# Varying a minibinder against a Bacillus phage-related lytic exoenzyme

The target was a phage-related lytic exoenzyme from Bacillus, or possibly one domain of it.

Target sequence: MSVCDYKKLPRKIEPLVTPFTFHDSVTEVGEGEKFIVESHRTLTVEITGDCTSREVKFFTVTQNGKKIALEGINTSNHMFGASTLGIDEIWEFDIAGKTAVLLEVTKINGGSITIKGNAVT

Starting minibinder, 74 residues: SREFLERVEREAKELADRLLEFLRENPELIREIFQFIKEYMKKIEEYKQGKITEDELRRIVFHLKARGEEIMSQ

The predicted pose of the binder on its target:
Amino acid sequence: MSVCDYKKLPRKIEPLVTPFTFHDSVTEVGEGEKFIVESHRTLTVEITGDCTSREVKFFTVTQNGKKIALEGINTSNHMFGASTLGIDEIWEFDIAGKTAVLLEVTKINGGSITIKGNAVT
Amino acid sequence: SREFLERVEREAKELADRLLEFLRENPELIREIFQFIKEYMKKIEEYKQGKITEDELRRIVFHLKARGEEIMSQ
């Protein structure tokens, strides 16, 4: 009888980190690039830029293409939301089981915005 | 009191920061961590709205802090 069967060590699965660019120095509104979630569980997003005002709305996209609000947490103030008006923010999202993610720029003035993320399995 | 609320909010922020850092190495816990942070902040808001007393919040926060440590010790 194997003693290992009763005191099984946790399986160590090294997580895959996938960098992704949703928007790269854009100056106009738009949906940006769509991230296909696959087996990823978390998404950490950095919103940066020199724009003087902006609005970003967060969506999951269904297999049929429907956009549904995606809630995340602002890591600086720990507030949950499906959108932000802020800049120089880092957000965390639970994306497990979702099909795809869009981070849509719905307003932007006075400069550019870059939105990049790291998704983790 | 104001001093009590300031301490509770600071402690909640510090624990939330630790949980979010813990999440980076334990992505499978994201739903549990999000639900926990949401509950913690909700209780602080209920106190600010007068729905629970300072003594009630003190007891709740004591147990929430213990739960937060349990999540990170899993």

Every structure and binding outcome here was computed, and none was measured.

## 1. D17H and L20S

Replacing two residues in the binder's first helix, D17H and L20S, made predicted affinity fall sharply. In the starting design, D17 hydrogen-bonded to target H78, while L20 lay against target I73 and T75. The variant could not be placed reliably on the target. Losing either the carboxylate or the hydrophobic leucine could have been responsible, and the starting design remained the running best.

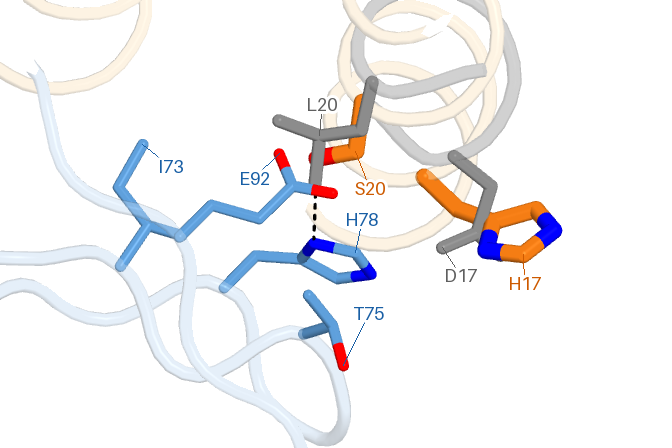
D17H and L20S near target I73, T75, H78 and E92, with old side chains in gray, new ones in orange and target residues in blue. Dashes in these pictures mark polar contacts in a single prediction; the discussion ignores those that don't recur across predictions.

## 2. F34M

In the second helix, F34M was predicted to boost binding. The phenylalanine had touched target I73, F80, E92, F93 and D94. Methionine kept F80 and D94 and reached G72. Nearby, binder I30 gained a contact with target F93, and binder R31 with target D94. A slimmer, flexible side chain may have let the helix settle better, even though it touched less of the target itself. This variant became the running best.

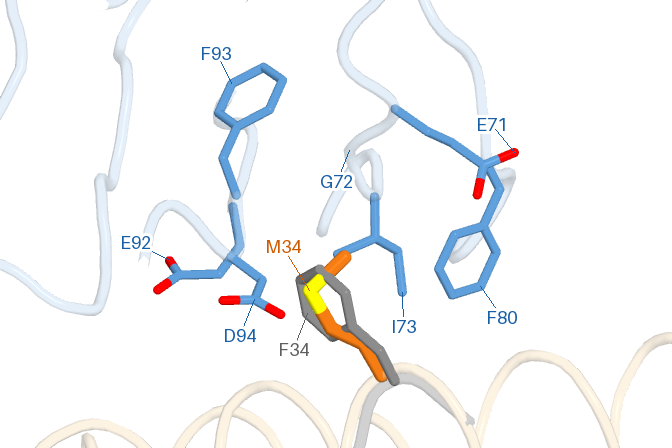
F34M among target G72, I73, F80, E92, F93 and D94.

## 3. I30M

One turn earlier in the same helix, I30M ranked far lower than the running best. Isoleucine had rested on target T42, F93 and D94. Methionine retained these and added E92, while binder M34 picked up target I73, so the contacts did not explain the drop. Perhaps the compact, branched isoleucine fitted these strands at less cost than a flexible chain that had to be held still. I30 stayed.

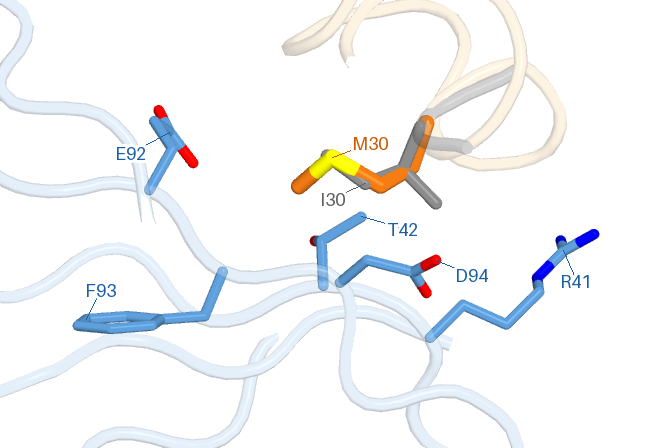
I30M beside target R41, T42, E92, F93 and D94.

## 4. M34R

The replacement M34R was computed to be strongly unfavorable. Arginine formed a salt bridge with target E71 and still touched F80, but gave up methionine's contacts with G72 and D94. Moving a charge out of water and into a partly hydrophobic site is costly, and the salt bridge probably failed to repay that cost. The running best kept methionine.

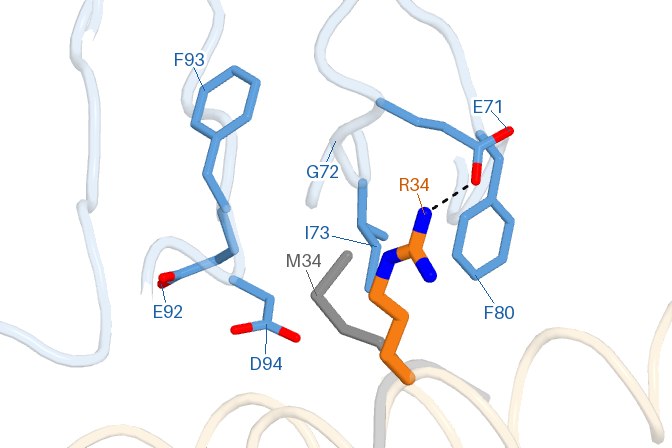
M34R with target E71, G72, F80, D94 and their neighbors.

## 5. P27S and K38V

Predicted affinity fell steeply with P27S and K38V, both in the second helix. P27 had sat against target V120, and K38 had paired with target E71 while leaning on F80. No dependable bound arrangement emerged for the variant, and it was dropped. Serine lacks proline's rigid nonpolar ring, and valine has neither lysine's reach nor its charge, but the two effects could not be separated.

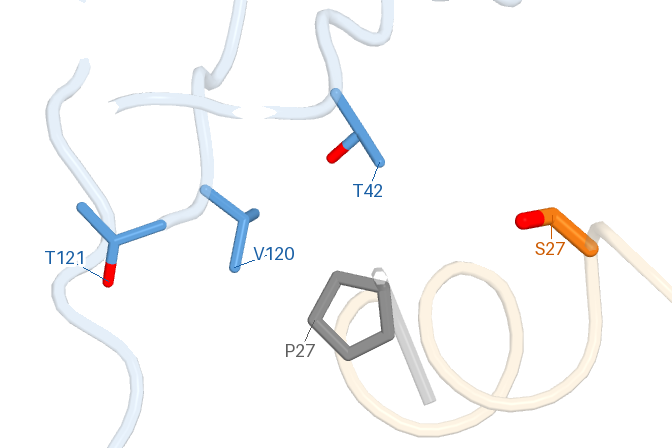
P27S near target T42, V120 and T121, with the variant laid onto the earlier design's pose.

## 6. L20F and R24Q

Together, the first-helix replacements L20F and R24Q were predicted to diminish binding greatly. Phenylalanine kept leucine's contacts with target I73 and T75 and extended to H78 and E92. Glutamine lost arginine's salt bridge to target E92, only grazing that residue and T44. Binder R31 also stopped resting against target D94. The bulkier ring, the missing charge or both may have been to blame, and neither replacement was kept.

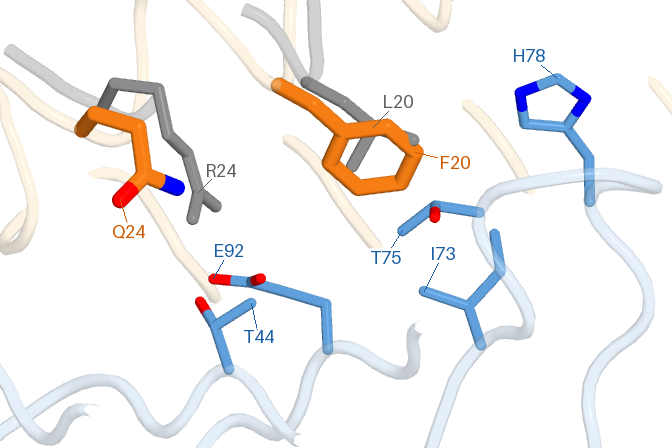
L20F and R24Q facing target T44, I73, T75, H78 and E92.

## 7. K13L

The variant carrying K13L, in the first helix, ranked much lower and was set aside. Lysine and leucine both lay against target H78, so the contacts offered no explanation. A branched hydrophobic side chain may simply have been a poor match for this polar stretch of the target.

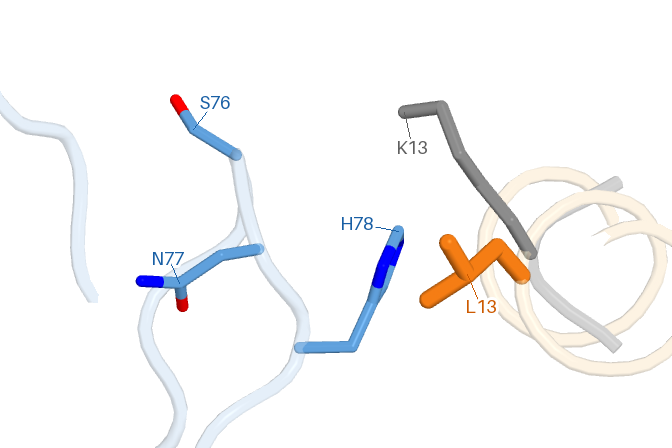
K13L next to target S76, N77 and H78.

## 8. I37F

With I37F in the second helix, predicted affinity fell by a wide margin. Phenylalanine touched target I73 and F80, just as isoleucine had. Elsewhere, however, binder L20 lost target I73 and binder M41 lost target H78. This suggested that the larger ring propped neighboring parts of the binder away from the surface. The running best retained I37.

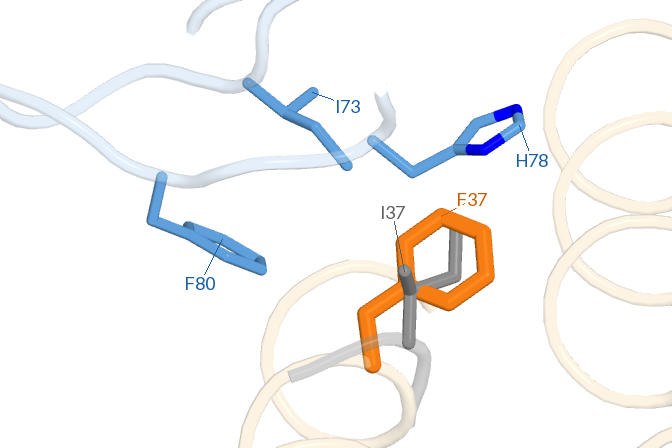
I37F alongside target I73, H78 and F80.

## 9. M34L

Back at position 34, M34L was computed to be favorable. Methionine had contacted target G72, F80 and D94, whereas leucine rested on F80 alone. The gains appeared elsewhere: binder L23 met target T42, binder P27 met target T121, and binder I30 met target R41.

Leucine thus ranked above methionine, which had ranked above both phenylalanine and arginine. A compact aliphatic side chain here seemed to help the rest of the binder seat itself. M34L was carried forward into the running best.

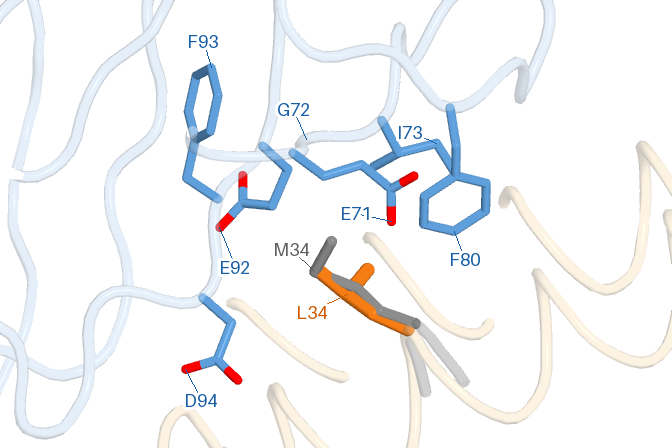
M34L surrounded by target G72, I73, F80, D94 and nearby residues.

## 10. L23V and E28V

Predicted affinity rose with L23V in the first helix and E28V in the second. L23 had pressed on target T42 and E92, and E28 on target R41. The shorter valines only brushed E92 and R41, respectively. Meanwhile, binder L20 gained target E92 and binder P27 gained target R41.

Trimming these side chains may have let their neighbors approach more closely, although neither replacement could be credited alone. Both entered the running best.

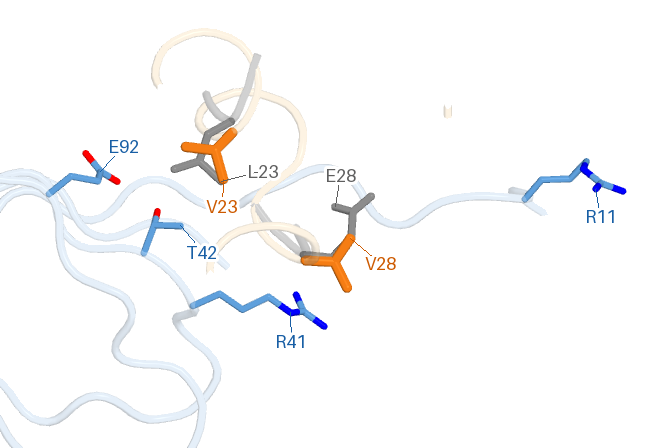
L23V and E28V with target R11, R41, T42 and E92.

## 11. L20V

On its own, L20V was predicted to diminish binding markedly. Leucine had spanned target I73, T75 and E92, but valine reached only T75. Binder P27 and I30 both lost target R41, and binder L34 gained target I73 while losing a contact it now had with target D94. Valine is hydrophobic too, so leucine's length and shape probably mattered, as might its greater preference for helices. L20 was retained.

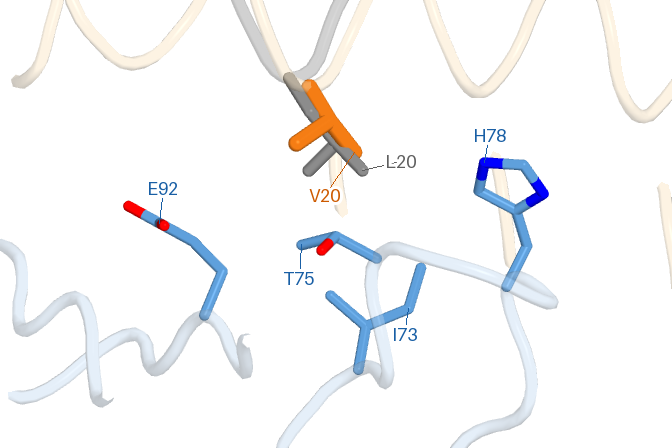
L20V opposite target I73, T75, H78 and E92.

## 12. K13S

Predicted affinity was essentially unchanged by K13S. Where lysine had lain against target H78, serine formed a hydrogen bond to it. Given the earlier result with leucine, this position seemed to accept polar side chains of quite different lengths without needing a positive charge. The running best kept K13.

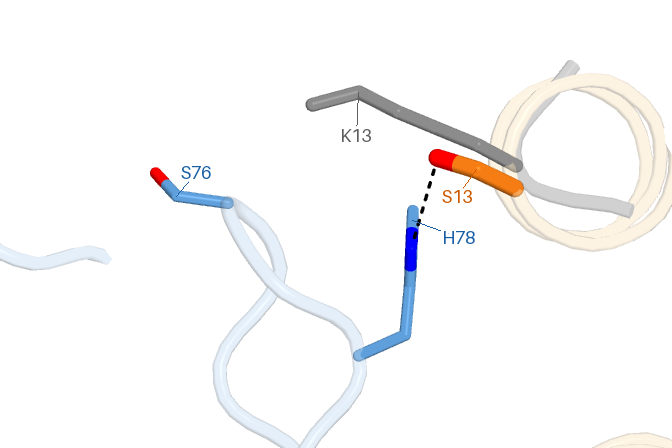
K13S beside target S76 and H78.

## 13. K13S and R31S

Combining K13S with the second-helix replacement R31S left the ranking about level. This time S13 hardly reached target H78. R31 had rested on target D94, formed a salt bridge with it and hydrogen-bonded to the backbone of target A96, while serine merely skimmed D94.

The lost contacts did not account for so steady an outcome. Possibly water competed well for these polar groups, leaving arginine little net benefit. Neither replacement was adopted.

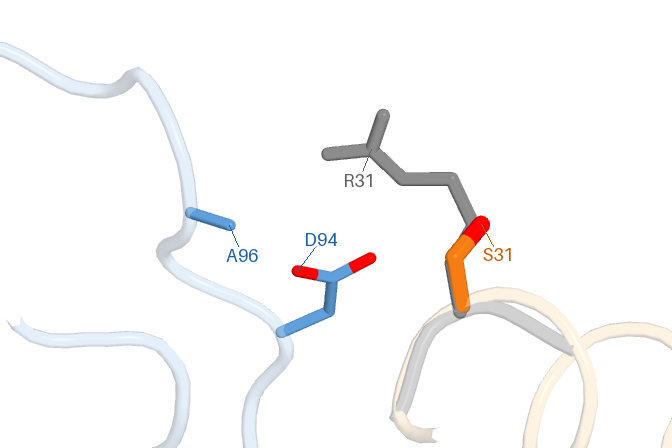
R31S near target D94 and A96.

## 14. L20T and R31N

The pair L20T and R31N was computed to be highly unfavorable and was discarded. L20 had covered target I73, T75 and E92, and R31 had engaged target D94 and A96, but the variant's placement was too uncertain to assign contacts. Threonine resembles valine in shape and is more polar, so the earlier results at both positions made L20T the likelier cause. It was not tested alone, however.

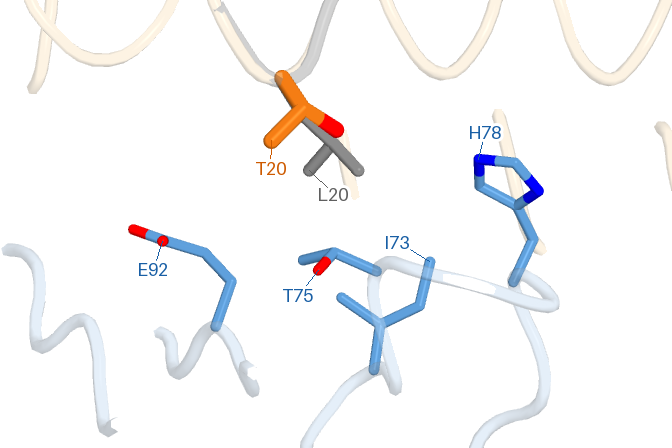
L20T by target I73, T75, H78 and E92, with the variant superimposed on the earlier design's pose.

## 15. R24H

In the first helix, R24H made little difference to predicted affinity. In this running best, arginine no longer formed its earlier salt bridge and had only glancing contact with target T44, I90 and E92. Histidine hydrogen-bonded to E92, apparently trading one modest interaction for another. R24 remained.

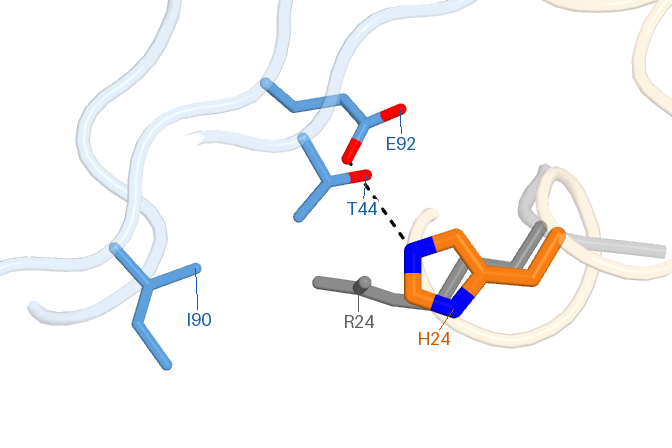
R24H with target T44, I90 and E92.

## 16. V23S

At the neighboring position, V23S ranked lower than the running best. Valine had only just reached target E92, and serine formed a hydrogen bond to it. However, binder L20 lost its contact with E92, while binder I30 gained E92 and lost target R41 and F93. The new bond may have come at the expense of better packing nearby, so valine was kept.

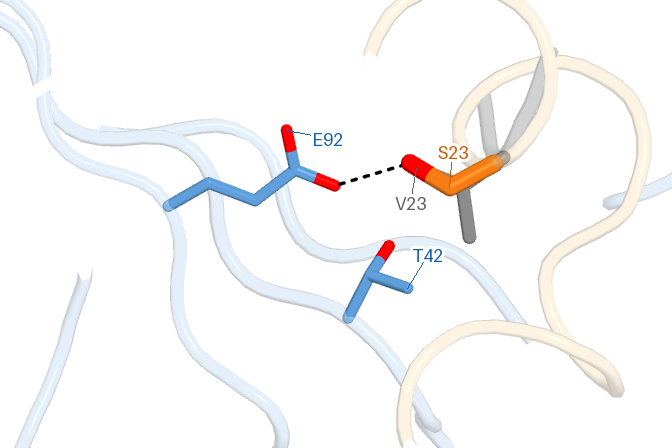
V23S next to target T42 and E92.

## 17. V28H

The second-helix replacement V28H was computed to be roughly neutral. Histidine lay against target R41, which valine had scarcely reached. The closer contact brought no evident gain, suggesting that this position contributed little directly. The running best was unchanged.

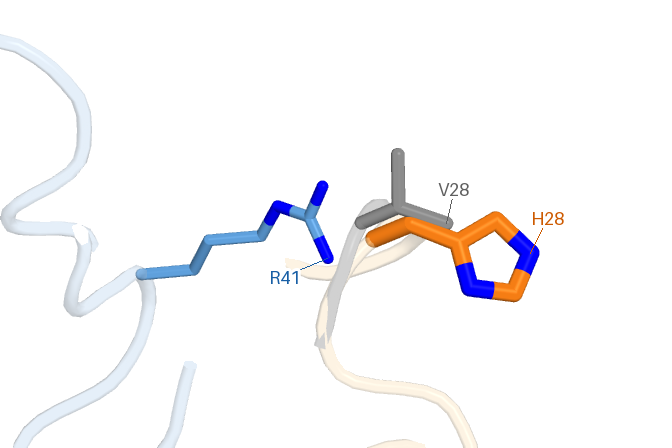
V28H beside target R41.

## What the predictions favor for this target

The best design overall was variant 10, which ranked far higher than the start. It carried L23V, E28V and F34L, the last reached by way of methionine, and its interface was predicted with confidence.

Final sequence: SREFLERVEREAKELADRLLEFVRENPVLIREILQFIKEYMKKIEEYKQGKITEDELRRIVFHLKARGEEIMSQ

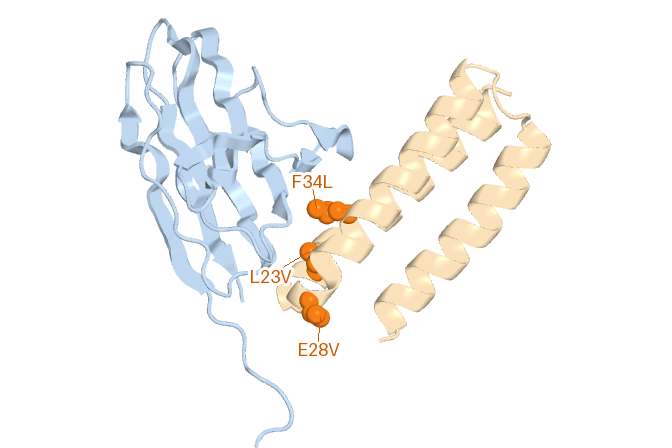
The final complex, with the target in pale blue, the binder in pale orange and side chains that differ from the start as orange spheres.

The predictions favored medium-sized aliphatic side chains against the target's strands. Binder L20 covered target I73, T75 and E92, and binder I30 sat on target R41, T42, F93 and D94. Binder L34 and I37 shared target F80. Fit appeared to matter more than bulk: leucine ranked highest of the residues tried at 20 and 34, and isoleucine outranked methionine at 30 and phenylalanine at 37.

Around this core, binder K13, A16, D17 and M41 gathered at target H78, with D17 supplying a hydrogen bond. Binder P27 rested on target R41, V120 and T121, and binder K38 formed a salt bridge with target E71. Keeping D17, P27 and K38 looked prudent, although each was replaced only as part of a pair. Valines at 23 and 28 were favored together, while serine at 13 (alone or with serine at 31) and histidine at 24 or 28 were tolerated.

The predictions argued against shortening binder L20, putting arginine at 34, enlarging I37, or placing methionine at 30, leucine at 13 or serine at 23. An added salt bridge or hydrogen bond was no guarantee of higher predicted affinity, especially when the surrounding packing suffered.